Mutating a minibinder against a DUF2383 domain-containing protein

The target is a DUF2383 domain-containing protein from Eubacteriales, with the sequence: MNNDEIYLSKMLRGENMGINIYEKYIKKLPEGKYKKEVESFKDEHIRHKTRLVNIMQHRDIEASSEVGFQGKMSELMTSIKLIFKNDPKAVLKEVHKGELMAAKYTEKYLSEFSENIQPDIEKILKEDRERINKINKILNTLSD

The starting binder is: MSLLEKFRALEREFDRVRGDPELQFDIDIHADQLDELREVLDDADDNKGSPEIRAVARLVANLFFNDISAFIAAYEASQ

Predicted complex (target, then binder):
């Protein structure tokens, strides 16, 4: 397996896991604008998943809808953490933390991709950073 | 061995294997899982949930210990 296959597969598993985790965040939020914002963020990850699948299919790399054992453990940990989070700000702090973690991995491994794939990954990373900035602004508005 | 002693032993073992470039992505993910596990245990110890919820959180922490321990064991066997 070459580096593109390895890291594209890891990113796709991350998007599958992230989408599942977003459903948990949304379930904890009351109806209103913040729930709609988080739903929009989930939709961005669905579009990133579609982008990754298309890239992988053009290269004959198997694109799976699985999250793997690591992803399932992360989903379970998130479920436990959310038991203790009952207000929108606490839930949005978890959203922010998860997004920072995902962007950290994408940024760290960007240079490992072939040069012809890097622009696609950079676009995903740019959109991730823009979303992180939006979440940070929402958190500042929901001051203690 | 107490849950805290297991956690500290796991942290030491994980620090020992950190920096292996061929496994760097998997190592980084497990390092983040250890940090998240600490947060979950701190939340449970802060008495934020019922005794039943805290017991579930500690059970889940044991599953993470087993998973991360298995990762370390597999890495060591591949050396």
């Amino acid at each position: 397996m070459n580096n593109d296959e390895i890291y594209l597969s890891k990113m796709l598993r991350g998007e599958n896991m992230g989408i599942n985790i977003y459903e948990k965040y949304i379930k904890k939020l009351p109806e209103g604008k913040y729930k709609k914002e988080v739903e929009s963020f989930k939709d961005e990850h669905i579009r990133h998943k579609t982008r990754l699948v298309n890239i992988m299919q053009h290269r004959d790399i198997e694109a799976s809808s699985e999250v793997g054992f690591q992803g399932k453990m992360s989903e379970l940990m998130t479920s436990i953490k959310l038991i203790f989070k009952n207000d929108p700000k606490a839930v949005l702090k978890e959203v922010h933390k998860g997004e920072l973690m995902a962007a950290k991995y994408t940024e760290k491994y960007l240079s490992e991709f072939s040069e012809n794939i890097q622009p696609d990954i950079e676009k995903i990373l740019k959109e991730d950073r823009e979303r992180i900035n939006k979440i940070n602004k929402i958190l500042n508005t929901l001051s203690d | 061995m107490s849950l805290l002693e297991k956690f500290r032993a796991l942290e030491r073992e994980f620090d020992r294997v950190r920096g292996d470039p061929e496994l760097q992505f998997d190592i980084d993910i497990h390092a983040d899982q250890l940090d998240e596990l600490r947060e979950v245990l701190d939340d449970a110890d802060d008495n934020k949930g019922s005794p039943e919820i805290r017991a579930v959180a500690r059970l889940v922490a044991n599953l993470f210990f087993n998973d991360i321990s298995a990762f370390i064991a597999a890495y060591e066997a591949s050396q």

All structures and effects on binding here are computed predictions, not measurements.

Is predicted binding lower or higher after I29T+E39Y in the starting binder, which serves as the parent sequence?

Result: Lower. In the parent's second helix, I29 rests against target Y105, while E39 forms a salt bridge with target K97 but lies near the like-charged target E94. Threonine offers less nonpolar surface and tyrosine removes the charge, so either could be costly. The mutant has no reliable pose.

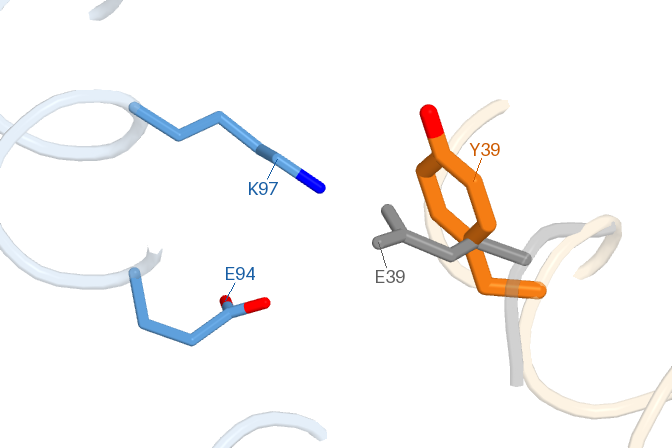
E39Y laid onto the parent's pose near target E94 and K97, with the old side chain gray, the new one orange and target residues blue. Here and below, any dashes link polar atoms that lie close in one sampled model; the text follows the consensus of the predictions, so the two can differ.

What consequence does Q24K+Q33F have for predicted binding?

Result: Binding becomes weaker. The binder's loop residue Q24 only grazes target K108 and Y109, and its second-helix Q33 only grazes target Q70 and M77. Lysine may be repelled by target K108, or phenylalanine may be too bulky, but the mutant's placement is too uncertain to tell.

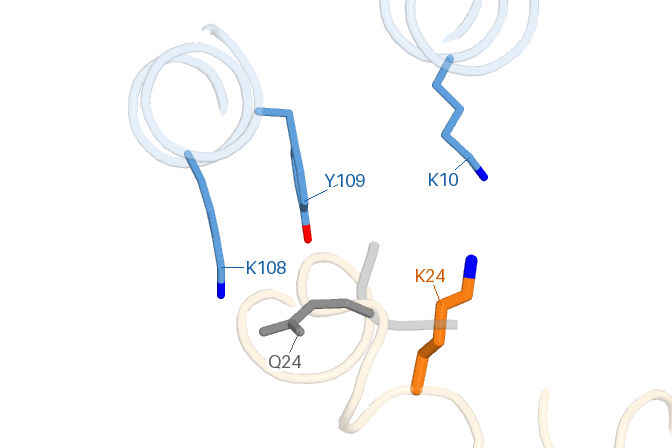
Q24K laid onto the parent's pose, with target K10, K108 and Y109.

Evaluate the effect of D43R+F65I on predicted affinity.

Result: Affinity decreases, and no dependable complex emerges. Binder D43, in the second helix, lies against target F84, while binder F65, in the third, has no lasting target contact. Arginine brings positive charge toward target K81 and K85, a plausible penalty, though F65I could instead disturb the binder's fold.

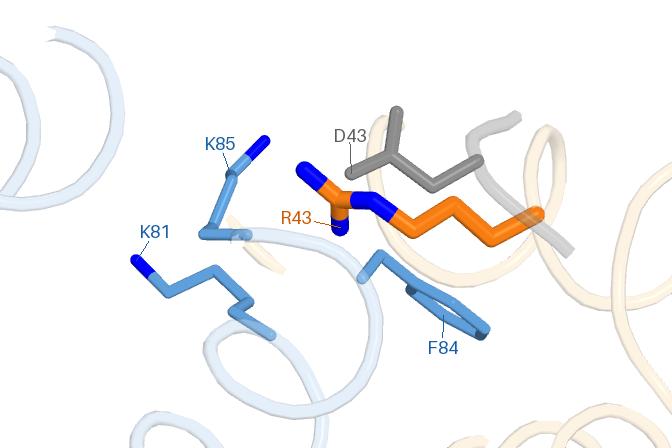
D43R laid onto the parent's pose, with target K81, F84 and K85.

Claim: E36L+D67N is predicted to bind better than the parent sequence. Agree or disagree?

Result: Disagree; it is predicted to bind worse. Binder E36 leans on target M77 and pairs with target K81, a salt bridge leucine cannot make. Binder D67, in the third helix, touches target F69, and asparagine keeps roughly its shape. The lost bridge is a reasonable suspect, but the mutant gives no trustworthy pose to check.

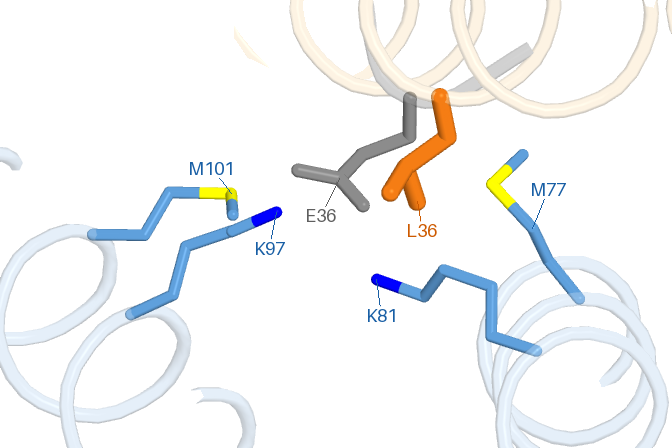
E36L laid onto the parent's pose, with target M77, K81, K97 and M101.

Is predicted binding lower or higher after F64V+D67M?

Result: Neither; essentially the same. On the binder's third helix, V64 still meets target M73 and M77, as F64 does. Binder M67 keeps the contact with target F69 and also reaches target Q70 and M73, while binder Q33 gains a hydrogen bond to the backbone of target Q70. The new contacts may offset the smaller side chain at 64. The parent sequence is retained.

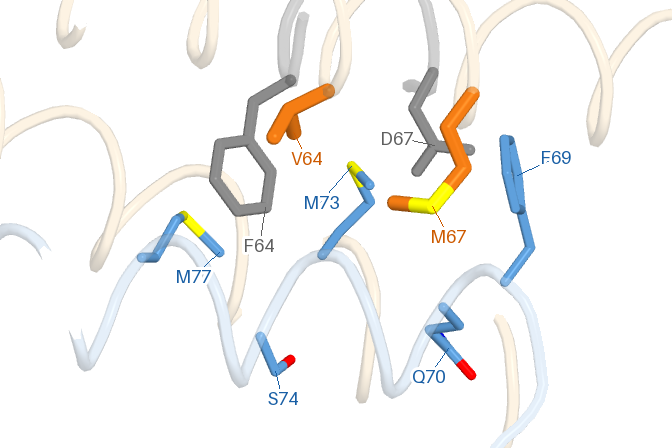
F64V and D67M, with target F69, Q70, M73, S74 and M77.

What consequence does E36K+F64Y have for predicted binding?

Result: Binding becomes weaker, with no settled pose. E36K reverses the binder charge that pairs with target K81, and F64Y adds a hydroxyl beside the nonpolar target M73 and M77. Both look unfavorable. Together with E36L, this suggests keeping an acid at 36, though neither substitution is tested alone.

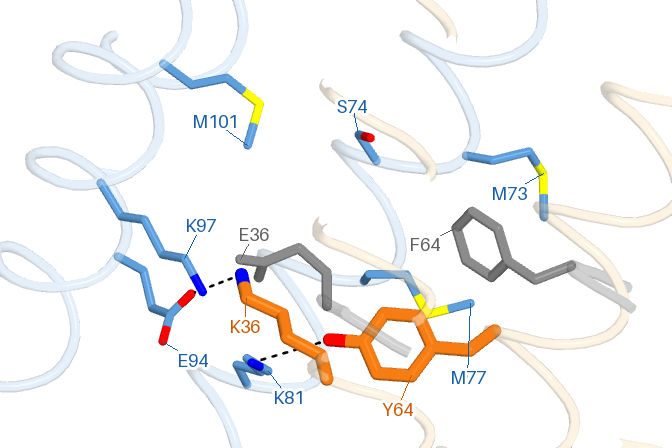
E36K and F64Y, with target residues including M73, M77 and K81.

Evaluate the effect of Q33L+D67M on predicted affinity.

Result: Affinity increases greatly. Where binder Q33 only brushes the target, L33 nestles against target M73 and M77, a good match between nonpolar side chains. Binder M67 holds no consistent contact, whereas D67 touches target F69.

The pose also shifts. The binder's first helix joins in, with F7 on target L76 and L10 on target F69 and K72. Binder F25 and D28 let go of target Y109, and binder V40 loses target M77. Since D67M brings no gain alongside F64V, leucine is the likelier driver, but it is not isolated. Both mutations are carried forward in the new parent sequence.

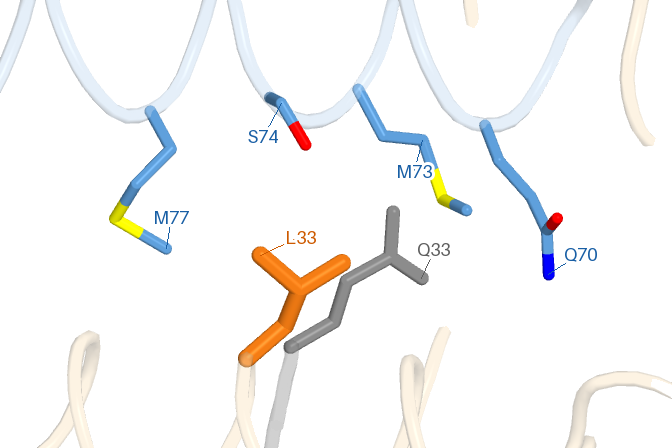
Q33L, with target Q70, M73, S74 and M77.

Claim: D43R+G49L is predicted to bind better than the parent sequence. Agree or disagree?

Result: Disagree; it is predicted to bind far worse and cannot be placed with confidence. Binder D43 now both touches target F84 and forms a salt bridge with target K85, so arginine would turn attraction into repulsion. That fits the earlier D43R mutant. Binder G49 has no regular target contact, but its loop may need glycine's flexibility.

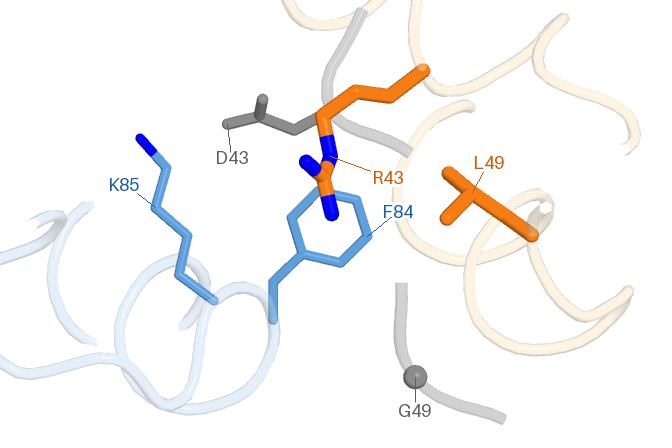
D43R and G49L, with target F84 and K85.

Is predicted binding lower or higher after F64V+N66D?

Result: Much lower. Binder F64 covers target M73, L76 and M77, whereas V64 scarcely reaches L76. Binder position 66, also in the third helix, stays off the target either way. Binder V60 and M67 gain contacts, but binder F25 leaves target Y7 and K10, and binder K6 approaches the like-charged target K24. Valine is tolerated in the earlier F64V+D67M mutant, so either the shifted pose depends more on the ring or N66D does the harm.

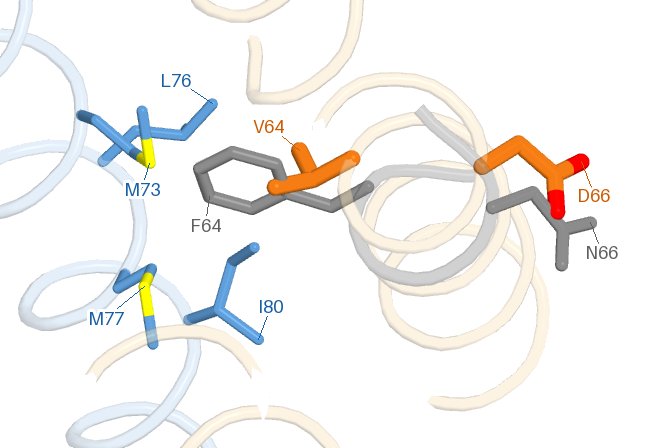
F64V and N66D, with target M73, L76, M77 and I80.

What consequence does L10W+D32W have for predicted binding?

Result: Binding becomes much weaker, and no convincing pose remains. Binder L10 fits against target F69, K72 and M73, where tryptophan may be too large. Binder D32, in the second helix, touches target M101, forms a salt bridge with target K104 and hydrogen bonds to target Y105. Tryptophan cannot reproduce that charged pairing.

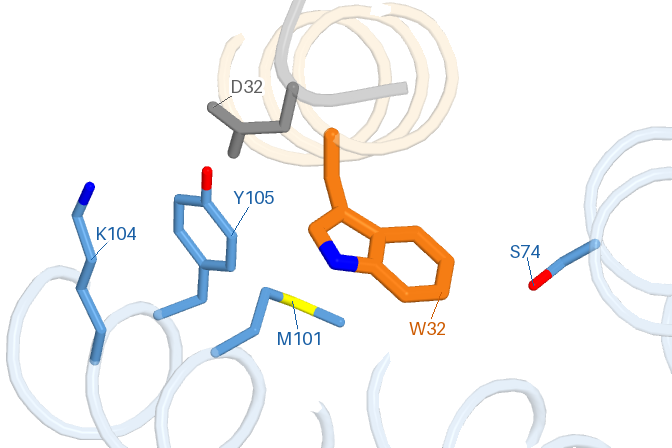
D32W, with target S74, M101, K104 and Y105.

Evaluate the effect of I29W+H30L on predicted affinity.

Result: Affinity decreases sharply. Binder I29 lies against target Y105 and makes a backbone hydrogen bond to it. W29 spreads across target Q70, M73, S74 and Y105 but loses that bond. Binder H30 sits against target Q70 and M73, while L30 only skims M73. Nearby contacts rearrange: binder D26 gains a salt bridge to target K108, and binder E22 loses one to target R13. The larger ring may disrupt the fit despite touching more of the target.

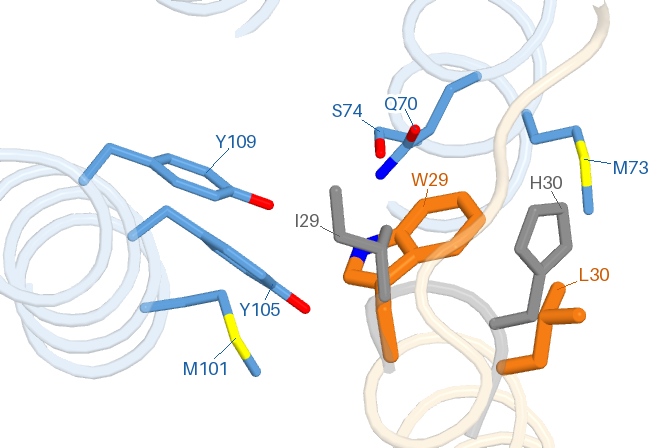
I29W and H30L, with target residues including Q70, M73, S74 and Y105.

Claim: Q24R+A55Q is predicted to bind better than the parent sequence. Agree or disagree?

Result: Agree, it is predicted to bind better. Neither binder position, 24 in the loop or 55 in the third helix, holds a steady target contact before or after. Elsewhere, binder I29 gains target Q70, and binder L33 gains target Q70 and S74, while binder E22 loses its salt bridge to target R13 and binder L23 leaves target F69. The effect seems indirect, and the contacts do not show which mutation is responsible. Both are carried forward in the new parent sequence.

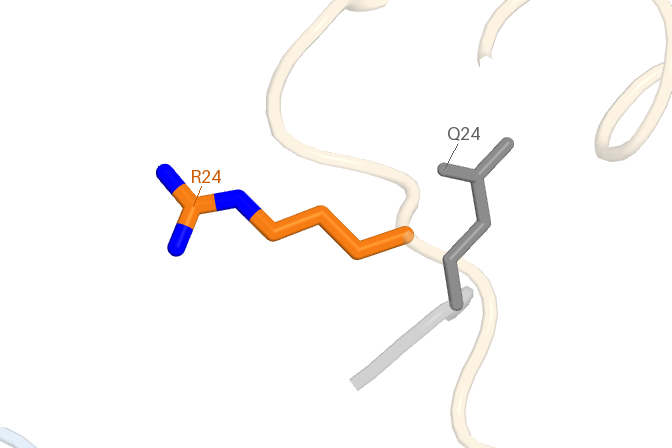
Q24R, with no target residue close enough to be drawn.

Is predicted binding lower or higher after L33F+V40I?

Result: Much lower, with the pose left unresolved. In the binder's second helix, L33 fits against target Q70, S74 and M77, and V40 against target M77, I80 and K81. Both replacements are nonpolar but larger, so crowding is plausible. Phenylalanine at 33 also accompanies a loss in Q24K+Q33F.

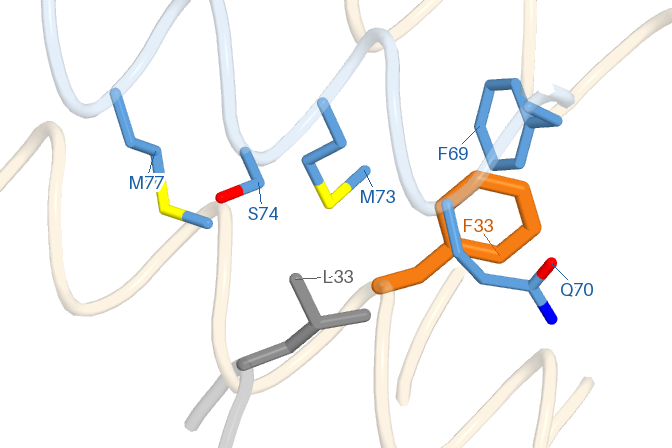
L33F laid onto the parent's pose, with target F69, Q70, M73, S74 and M77.

What consequence does L3E+L33V have for predicted binding?

Result: Binding becomes much weaker, and the mutant finds no clear placement. L3E puts a charge where the binder's first helix meets the nonpolar target I80 and I83. L33V shortens the binder side chain that reaches target Q70, S74 and M77. Leucine may be the best size among those tried at 33, though L3E alone could explain this loss.

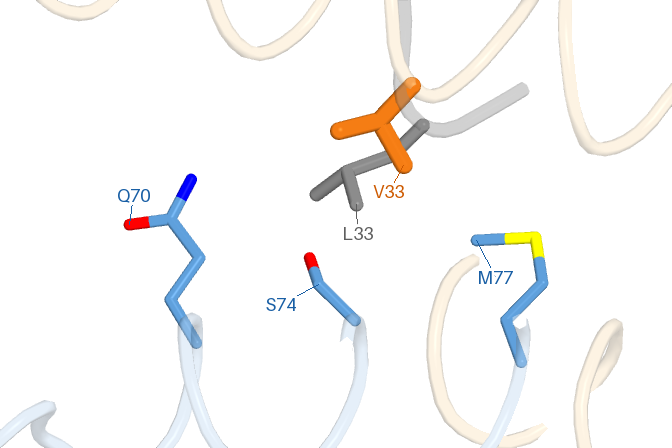
L33V, with target Q70, S74 and M77.

Evaluate the effect of I29A+G49D on predicted affinity.

Result: Affinity decreases greatly, leaving no credible pose. Alanine is probably too short to replace binder I29 against target Q70 and Y105. Binder G49 is only at the fringe of target F84, so any harm from aspartate may come through the shape of the loop.

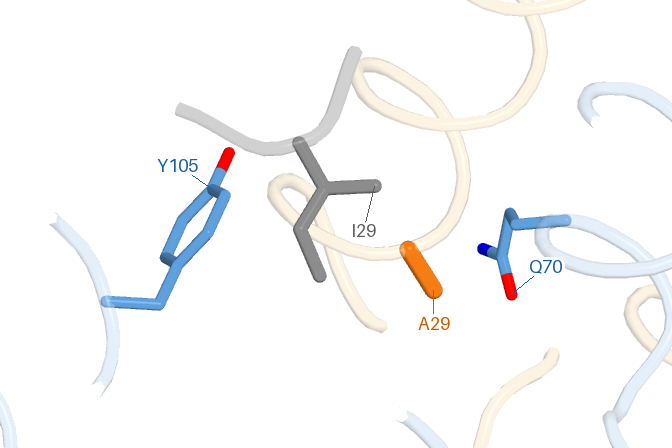
I29A laid onto the parent's pose, with target Q70 and Y105.

Claim: E39K+G49Y is predicted to bind better than the parent sequence. Agree or disagree?

Result: Disagree; it is predicted to bind far worse, in no well-defined pose. Binder E39 forms salt bridges with target K81 and K97. Lysine would relieve the repulsion from target E94 but face those positive charges instead. G49Y again removes the binder's loop glycine near target F84, so the blame cannot be divided.

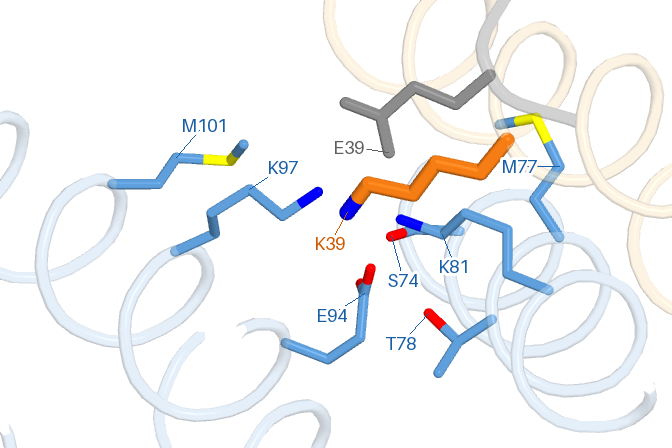
E39K laid onto the parent's pose, with target residues including K81, E94 and K97.

Is predicted binding lower or higher after E13R+I29A?

Result: Much lower, and the binding geometry is uncertain. Binder E13, in the first helix, touches target F69 and pairs with target K72, which arginine would tend to repel. I29A again trims the binder's contact with target Q70 and Y105. Every replacement of I29, smaller or larger, accompanies a predicted loss, though always with another mutation.

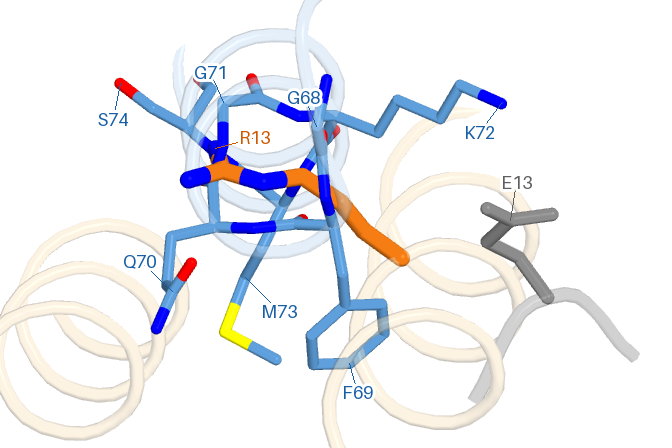
E13R laid onto the parent's pose, with target residues including F69 and K72.

The best design overall is the starting binder with Q24R+Q33L+A55Q+D67M. It has a confidently modelled interface and is predicted to bind far better than the start.

Its sequence is: MSLLEKFRALEREFDRVRGDPELRFDIDIHADLLDELREVLDDADDNKGSPEIRQVARLVANLFFNMISAFIAAYEASQ

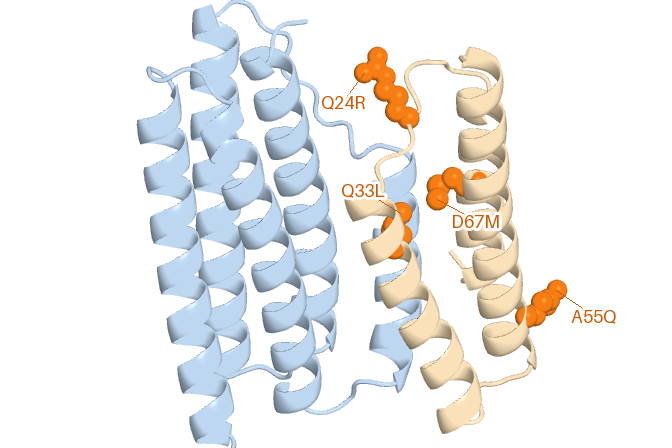
The whole final complex, with the target pale blue, the binder pale orange and the side chains that differ from the start as orange spheres.

The predictions favor a binder that covers the target's nonpolar helical stripe of F69, M73, L76, M77, I80, I83 and F84. The binder's first helix contributes L3, F7, L10, F14 and V17, its second L33, L37 and V40, and its third I53, V60, L63, F64 and M67. Size appears to matter: the favored residues are leucine at binder 33, isoleucine at 29 against target Q70 and Y105, and, in the final pose, phenylalanine at 64.

Around that stripe, the predictions favor acids facing the target's lysines: binder E13 with target K72, D28 with K108, D32 with K104, E39 with K81 and K97, and D43 with K85. Binder H30 and E36 add hydrogen bonds to target Q70 and S74, respectively.

They disfavor positive charge at binder 13, 36, 39 and 43, a charge at 3, large rings at 10, 29, 32 and 33, and replacing the loop glycine at 49. Because the mutations come in pairs, each of these single-position preferences remains an inference.